The target is an MqsR family toxin from a type II toxin-antitoxin system of Pseudomonadota. The site spans several strands, neighboring loops and short helical segments, and the binder is a 120-residue nanobody.

Target sequence: MPVKRTPHHDLKAIQAKFADVDTLEITSKAARDAQKIGYSLEDIVDVVQALEPGDFIKSETAHNPPNHRLWHDTYNIPCDGLWLYLKFAGETLIDVVLTSFKEV

Starting nanobody: QVQLVESGGGLVQAGGSLRLSCAASGSDYIIGTMGWYRQAPGKQRELVAAISKDGRTSYGDFVKGRFTISRGNAKNTVYLQMNSLSVEDTAVYYCAAMSLGNGRQNDPYWGQGTQVTVSS

Co-folded model of the target and the binder:
């Protein structure tokens, strides 16, 4: 399964797409996990905007089910007294979604 | 694979200081964010401090300015300066690191832990 050390989804493009609660695409699970640790949708947008290239961990294709066109970009960011794990999943920027937002 | 080795723990009187160190070794990977978690008996683990490759930091709310995380020049070593220690800081302190991966690793690497005991 392909894994790479550069983002599949351009970070600045992700940040532009998710600049606002009204444009944020997030799964119900990621939103609930964020809420459990005190993050509103507005707070999630702020964390996405704070991401830097050095926060990137890996990009890999989906495993369950396997899909070589669906790429997961994983970031870790120390923020707000926490160490957070974020994952963006999609084939392109058009369909990319924040699928994980939780504590490391 | 990355191995993390903590050092610097021990017994200290309340009000005292300790400096913890953690070194990553045996890796072909680039180390990203590093940090410290702690766990006292009967409690959930909690973040003490984390530091990104570019030096951005995050501290648990209980730290209240008493601890400082830093990275060594090679960026594979992290330090935790712990000042004004109290009995509530007694715990096992675990170093953790994320690496830039080219496999299915999603979890951080963890050290074995170093005991910090603060006596009154």
């Amino acid at each position: 399964m392909p894994v790479k050390r550069t983002p599949h989804h351009d970070l600045k493009a992700i940040q532009a797409k998710f600049a606002d609660v009204d444009t944020l695409e997030i799964t119900s699970k990621a939103a609930r996990d964020a809420q459990k640790i005190g993050y509103s949708l507005e707070d999630i947008v702020d964390v996405v905007q704070a991401l830097e290239p050095g926060d990137f961990i890996k990009s890999e294709t989906a495993h369950n089910p396997p899909n070589h066109r669906l790429w997961h970009d994983t970031y870790n960011i120390p923020c707000d007294g926490l160490w957070l794990y974020l994952k963006f999943a999609g084939e392109t920027l058009i369909d990319v979604v924040l699928t994980s937002f939780k504590e490391v | 694979q990355v191995q993390l080795v903590e050092s610097g723990g021990g017994l200290v009187q309340a009000g005292g200081s300790l400096r913890l160190s953690c070194a990553a070794s045996g890796s072909d990977y680039i180390i990203g964010t590093m940090g410290w978690y702690r766990q006292a008996p009967g409690k959930q683990r909690e973040l003490v401090a984390a530091i990104s490759k570019d030096g951005r930091t995050s501290y648990g709310d209980f730290v209240k300015g008493r601890f400082t995380i830093s990275r060594g020049n090679a960026k594979n070593t992290v330090y935790l300066q712990m000042n004004s220690l109290s009995v509530e800081d007694t715990a096992v302190y675990y170093c953790a690191a994320m690496s830039l991966g080219n496999g299915r690793q999603n979890d951080p690497y963890w050290g074995q832990g170093t005991q910090v005991t603060v006596s009154s």

All structures and effects described here are computational predictions, not measurements. Numbering is sequential along each chain rather than by an antibody scheme. Each variant mutates the current lead, the best nanobody up to that point.

## Variant 1: M98I

M98I yields a binder predicted to grip the target far less firmly than the starting design. In CDR3, Met98 rests against target Ile57, Asn76 and Trp83. The variant has no reliable docked structure, but a β-branched side chain may fit here less readily than flexible methionine.

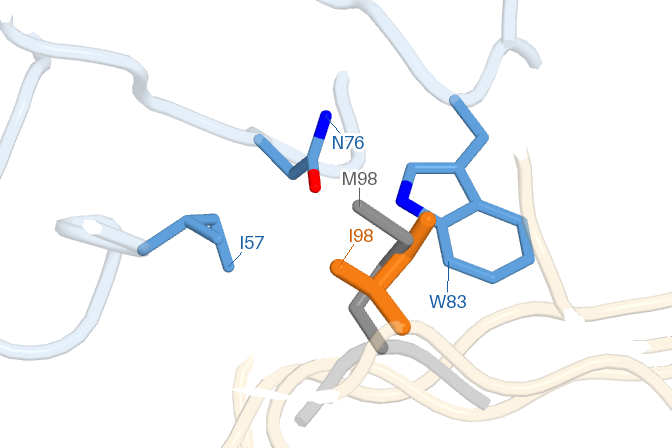
M98I beside target Ile57, Asn76 and Trp83, with the old side chain gray, the new one orange and target residues blue. Throughout, dashed lines are the polar contacts of just the one model drawn; the text counts only contacts that most of the models share.

## Variant 2: R104E

In the R104E variant, predicted binding is stronger than in the current lead. CDR3 Arg104 only grazes target Lys58, Glu60 and His63, whereas glutamate settles against target Val3. Binder Ser58 gains packing with target Gly81, while binder Arg56 loses its salt bridge to Glu52. The benefit may reflect several small adjustments. R104E is carried forward.

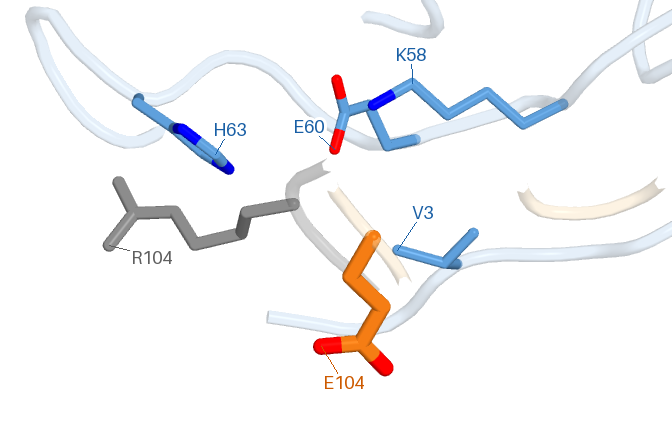
R104E with target Val3, Lys58, Glu60 and His63.

## Variant 3: S58V

With S58V in place, predicted binding falls sharply. CDR2 Ser58 hydrogen-bonds to the target backbone at Cys79, Gly81 and Leu82. The variant cannot be placed with confidence, but valine lacks the hydroxyl that probably secures this loop.

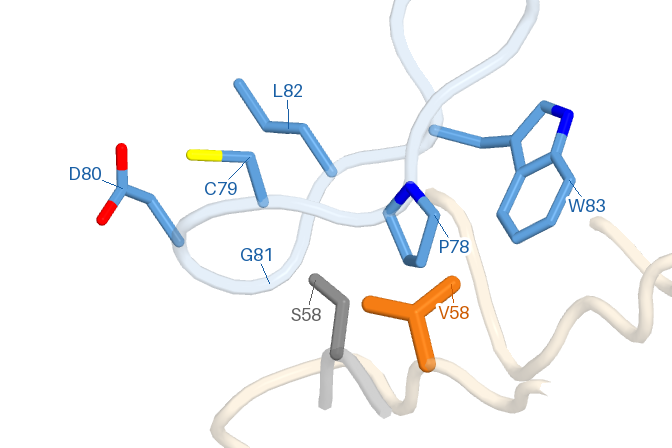
S58V beside target residues Pro78 through Trp83.

## Variant 4: D28L and I51H

Together, D28L and I51H mark a large predicted regression from the current lead. CDR1 Asp28 loses its salt bridge to target Arg5, and CDR2 Ile51 its faint contact with target Pro78. Neither replacement engages the target steadily. The lost charge pair is a plausible cause, although this variant cannot separate the mutations.

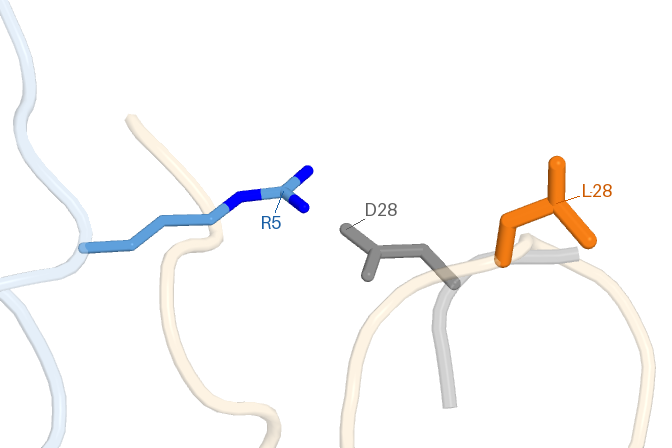
D28L with target Arg5.

## Variant 5: A50V

For A50V, the computed verdict is a large loss. CDR2 Ala50 lies against target Trp83. Valine keeps that contact and adds target Pro78, but binder Ser58 loses its hydrogen bond to the Cys79 backbone. The extra bulk may displace the target loop.

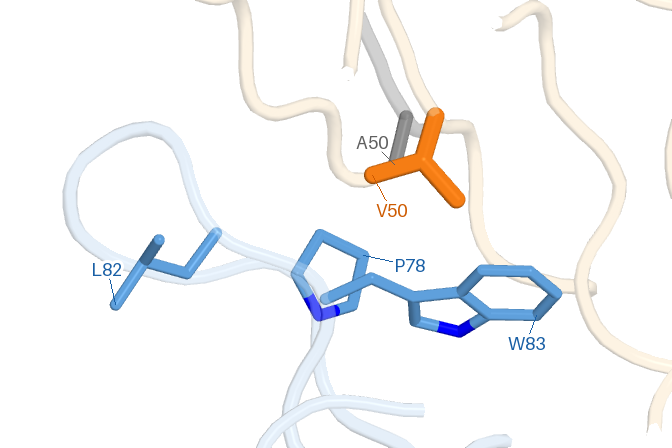
A50V with target Pro78, Leu82 and Trp83.

## Variant 6: A50L and S52R

A50L with S52R sends predicted binding steeply downward. In the current lead, these small CDR2 residues meet target Trp83 and Pro78, respectively. No dependable complex emerges for the variant; crowding by either larger side chain is a reasonable inference.

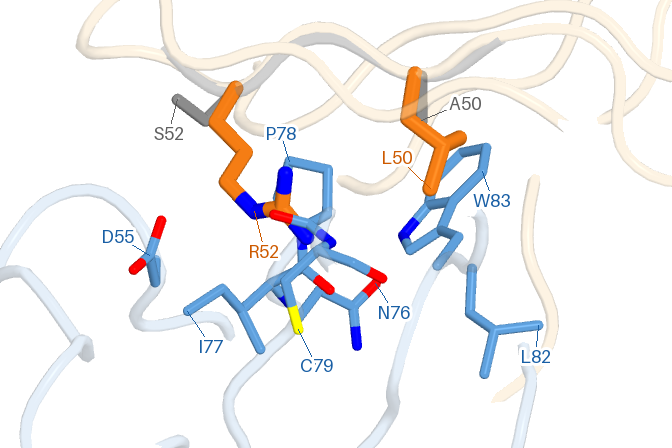
A50L and S52R overlaid on the earlier pose, near target Asp55, Pro78 and Trp83.

## Variant 7: G35N and N106M

Combining G35N and N106M yields a binder expected to hold the target far less firmly. CDR1 Gly35 skims target Trp83, and CDR3 Asn106 hydrogen-bonds to target Lys58. The variant's placement is uncertain, so added bulk near the tryptophan and loss of a polar partner both remain possible causes.

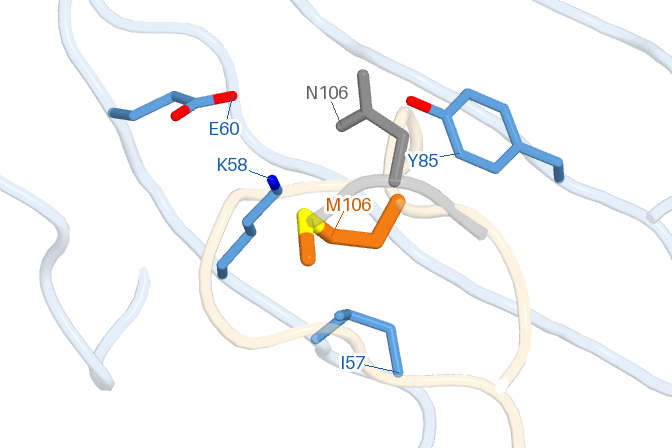
N106M overlaid on the earlier pose, with target Ile57, Lys58, Glu60 and Tyr85.

## Variant 8: S52I and P108L

In the variant carrying S52I and P108L, the modelled association is much weaker than in the current lead. CDR2 Ser52 contacts target Pro78, and CDR3 Pro108 contacts target Val104. The new contacts cannot be assigned reliably. Both mutations add bulk, and removing proline may also loosen CDR3.

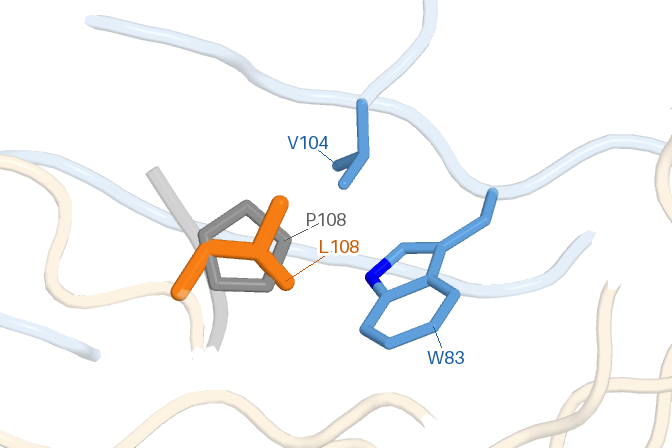
P108L overlaid on the earlier pose, with target Trp83 and Val104.

## Variant 9: K53R and T57K

With K53R and T57K in CDR2, computed binding drops markedly. Position 53 loses its light touch on target Gly54, while position 57 still only brushes target Pro78. Binder Arg56 regains its salt bridge to Glu52, but binder Ser58 and Leu100 lose packing against Gly81 and Phe56, respectively. These modest shifts do not readily explain so large a decline.

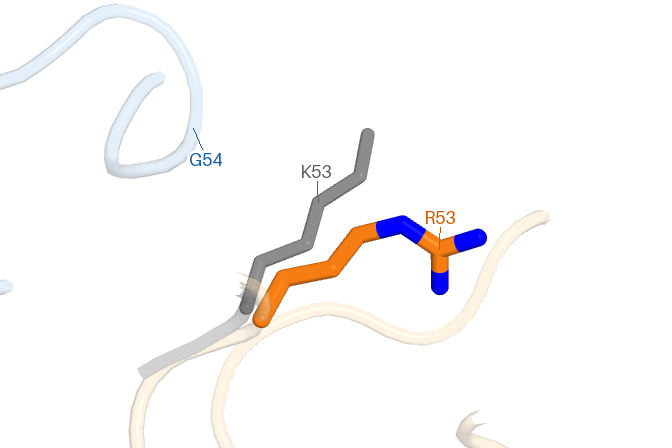
K53R with target Gly54.

## Variant 10: A96I and L100Y

The pair A96I and L100Y represents a major predicted setback. Within CDR3, Ala96 sits against target Trp83, and Leu100 against target Arg5, Phe56 and Ile57. Either enlargement could obstruct the fit, but there is no trustworthy docked model to distinguish them.

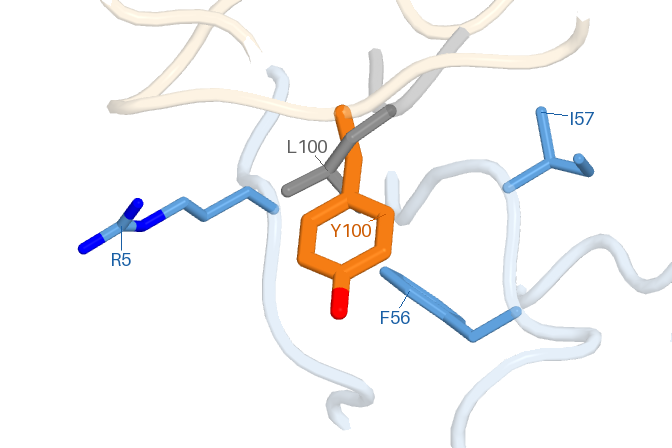
L100Y with target Arg5, Phe56 and Ile57.

## Variant 11: K53V

For K53V, the computed verdict is approximately neutral. Lysine and valine both make only marginal contact with target Gly54, suggesting that the lysine's charge and length contribute little. The current lead is retained.

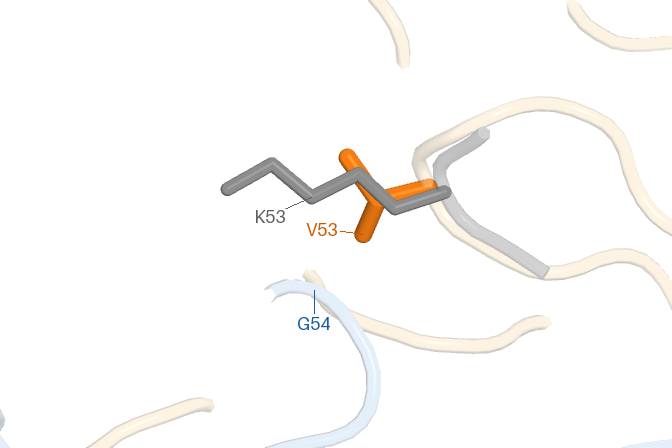
K53V with target Gly54.

## Variant 12: D28L

D28L alone moves predicted binding strongly downward. The salt bridge to target Arg5 disappears, leucine finds no stable partner, and binder Leu100 loses contact with target Phe56. This mutation therefore suffices for a large loss without I51H, consistent with Arg5 favoring an acidic neighbor.

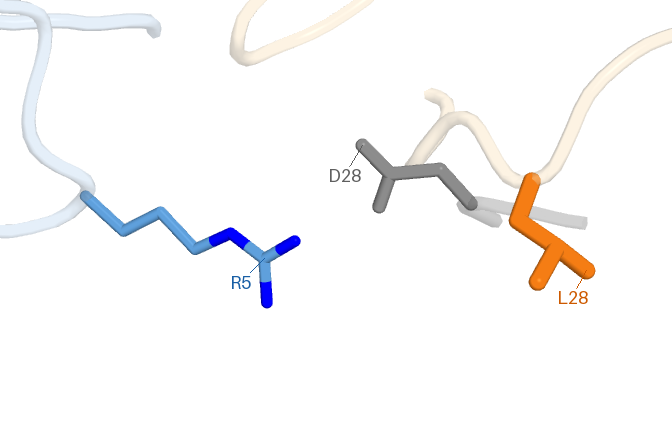
D28L beside target Arg5.

## Variant 13: K53V and Q105D

K53V with Q105D yields a binder predicted to grip the target more firmly than the current lead. CDR3 Gln105 uses its backbone to hydrogen-bond to target Lys58. Aspartate instead forms a salt bridge with target Lys87 and both packs against and hydrogen-bonds to target Tyr85. Binder Met98 also reaches target Val104. Val53 remains peripheral and is about neutral alone, so Q105D probably supplies the gain. Both mutations are carried forward.

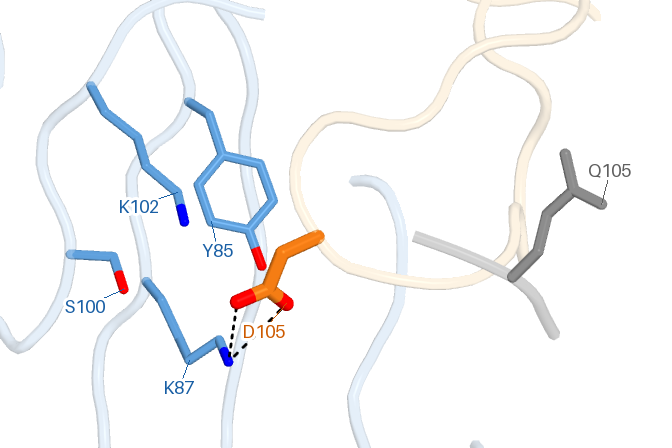
Q105D with target Tyr85, Lys87, Ser100 and Lys102, the old binder overlaid on the new pose.

## Variant 14: R56K

In the R56K variant, the modelled interaction is weaker than in the current lead. At this CDR2 position, lysine preserves the hydrogen bond to the target Ala50 backbone and the salt bridge to target Asp55, and exchanges packing on Glu52 for a salt bridge. CDR3, however, loses contacts with target Phe56, Ile57 and Lys58. Positive charge alone apparently does not replace arginine's broad guanidinium group.

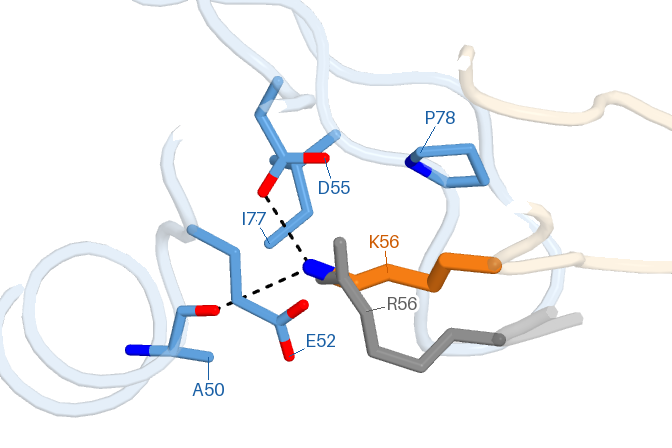
R56K with target Ala50, Glu52, Asp55, Ile77 and Pro78.

## Variant 15: L100D

With L100D in place, predicted binding rises substantially. CDR3 Leu100 lies against target Arg5, Phe56 and Ile57; aspartate keeps only Arg5 but adds a salt bridge to it. Binder Ile30, Ala50 and Asp54 gain contacts with target Arg5, Pro78 and Gly54, respectively. These gains appear to outweigh the loss of CDR3 backbone hydrogen bonds to Ile57 and Lys58, and of the bridge from binder Asp105 to Lys87. L100D is carried forward.

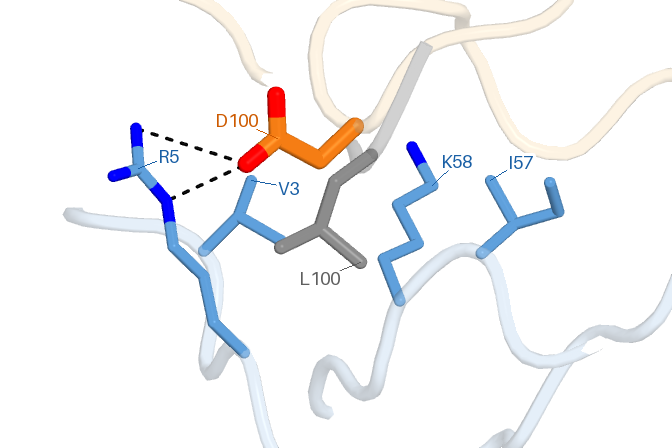
L100D with target Val3, Arg5, Ile57 and Lys58, the old binder overlaid on the new pose.

## Variant 16: S58M

S58M registers as a severe predicted regression from the current lead. Methionine cannot reproduce serine's hydrogen bonds to the target backbone at Cys79, Gly81 and Leu82, and it needs more room. This explanation remains an inference, because the variant docks in no convincing orientation.

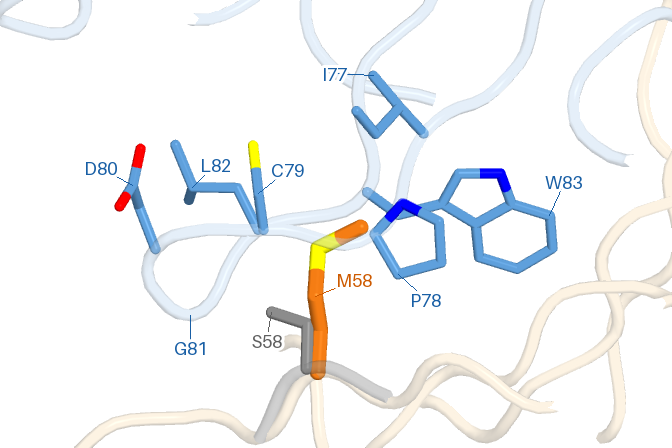
S58M overlaid on the earlier pose, beside target residues Ile77 through Trp83.

## Variant 17: D54E and S58D

For D54E with S58D, the computed verdict is a heavy loss. In CDR2, Glu54 keeps the hydrogen bond to the target Gly54 backbone and adds packing, but now approaches target Asp55 as well as Glu52. Binder Asp58 trades the backbone hydrogen bond at target Leu82 for one at Asp80. Both mutations place carboxylates near acidic target residues, so repulsion at either could be responsible.

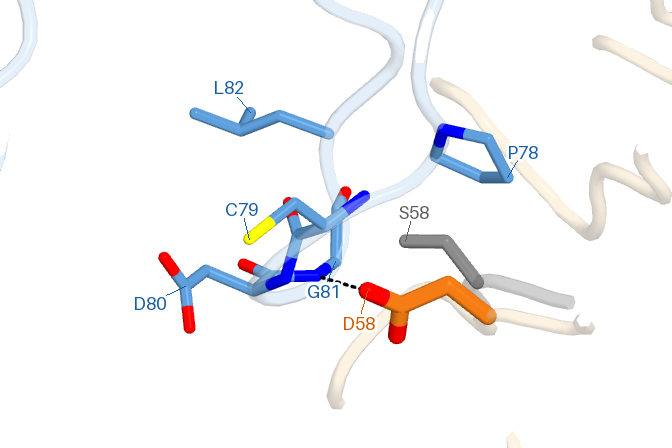
S58D beside target residues Pro78 through Leu82.

## Variant 18: D54S and M98I

D54S with M98I takes predicted binding far below that of the current lead. Binder Ser54 replaces the like-charge approach to target Glu52 with a hydrogen bond, but gives up the bond to target Gly54. Binder Ile98 retains target Ile57 and Asn76 while exchanging Val104 for Trp83. Packing at target Pro78 and His72 also diminishes. M98I is the likelier cause given its effect alone, although D54S is not tested separately.

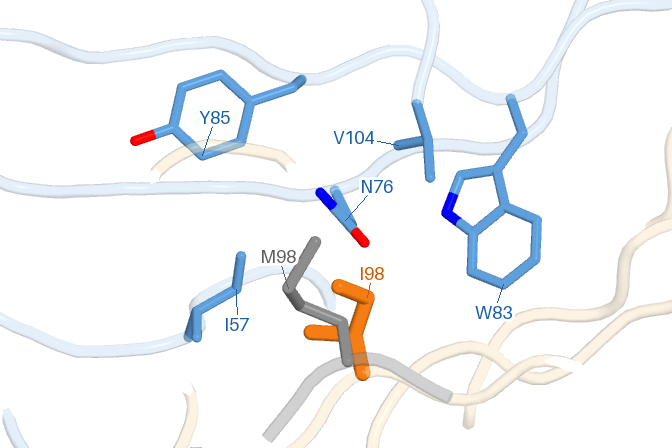
M98I with target Ile57, Asn76, Trp83, Tyr85 and Val104.

## Overall ranking and target preferences

The best design is variant 15, which carries K53V, L100D, R104E and Q105D. It has a confidently modelled interface and is predicted to bind far better than the starting nanobody.

Final nanobody: QVQLVESGGGLVQAGGSLRLSCAASGSDYIIGTMGWYRQAPGKQRELVAAISVDGRTSYGDFVKGRFTISRGNAKNTVYLQMNSLSVEDTAVYYCAAMSDGNGEDNDPYWGQGTQVTVSS

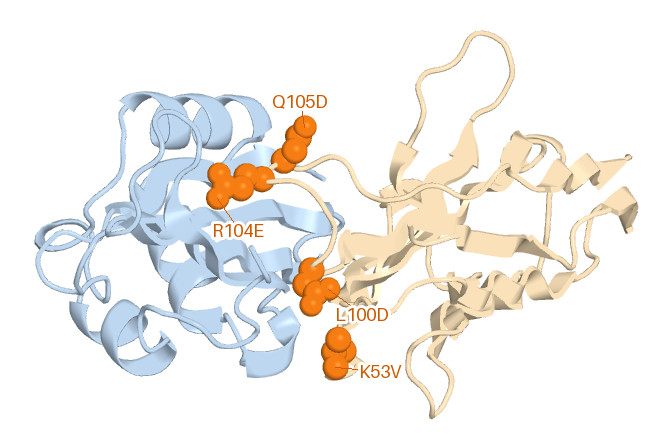
The final complex, with the target pale blue, the binder pale orange and side chains that differ from the start as orange spheres.

The predictions favor a close fit around target Pro78 and Trp83, a patch covered by binder Thr33, Tyr37, Leu47, Ala50, Ser52 and Ala96. Beside it, they favor a small hydroxyl side chain at binder position 58 to hydrogen-bond to the target loop, and flexible methionine over isoleucine at 98. Every variant that enlarges position 50, 52, 58 or 96 ranks far lower, although 52 and 96 are changed only in combination.

Around this core, the predictions favor acidic partners for target Arg5. Binder Asp100 provides the final salt bridge, and replacing Asp28 with leucine is costly in an earlier lead. Arginine is preferred to lysine at binder position 56, facing target Glu52 and Asp55. Acidic residues are also favored at 104 and 105, though their contacts shift between models, and position 53 accepts either lysine or valine. The changes to avoid are added bulk in the core, loss of the Ser58 hydroxyl, removal of negative charge near target Arg5 and, more tentatively, carboxylates brought closer to the target's acidic residues.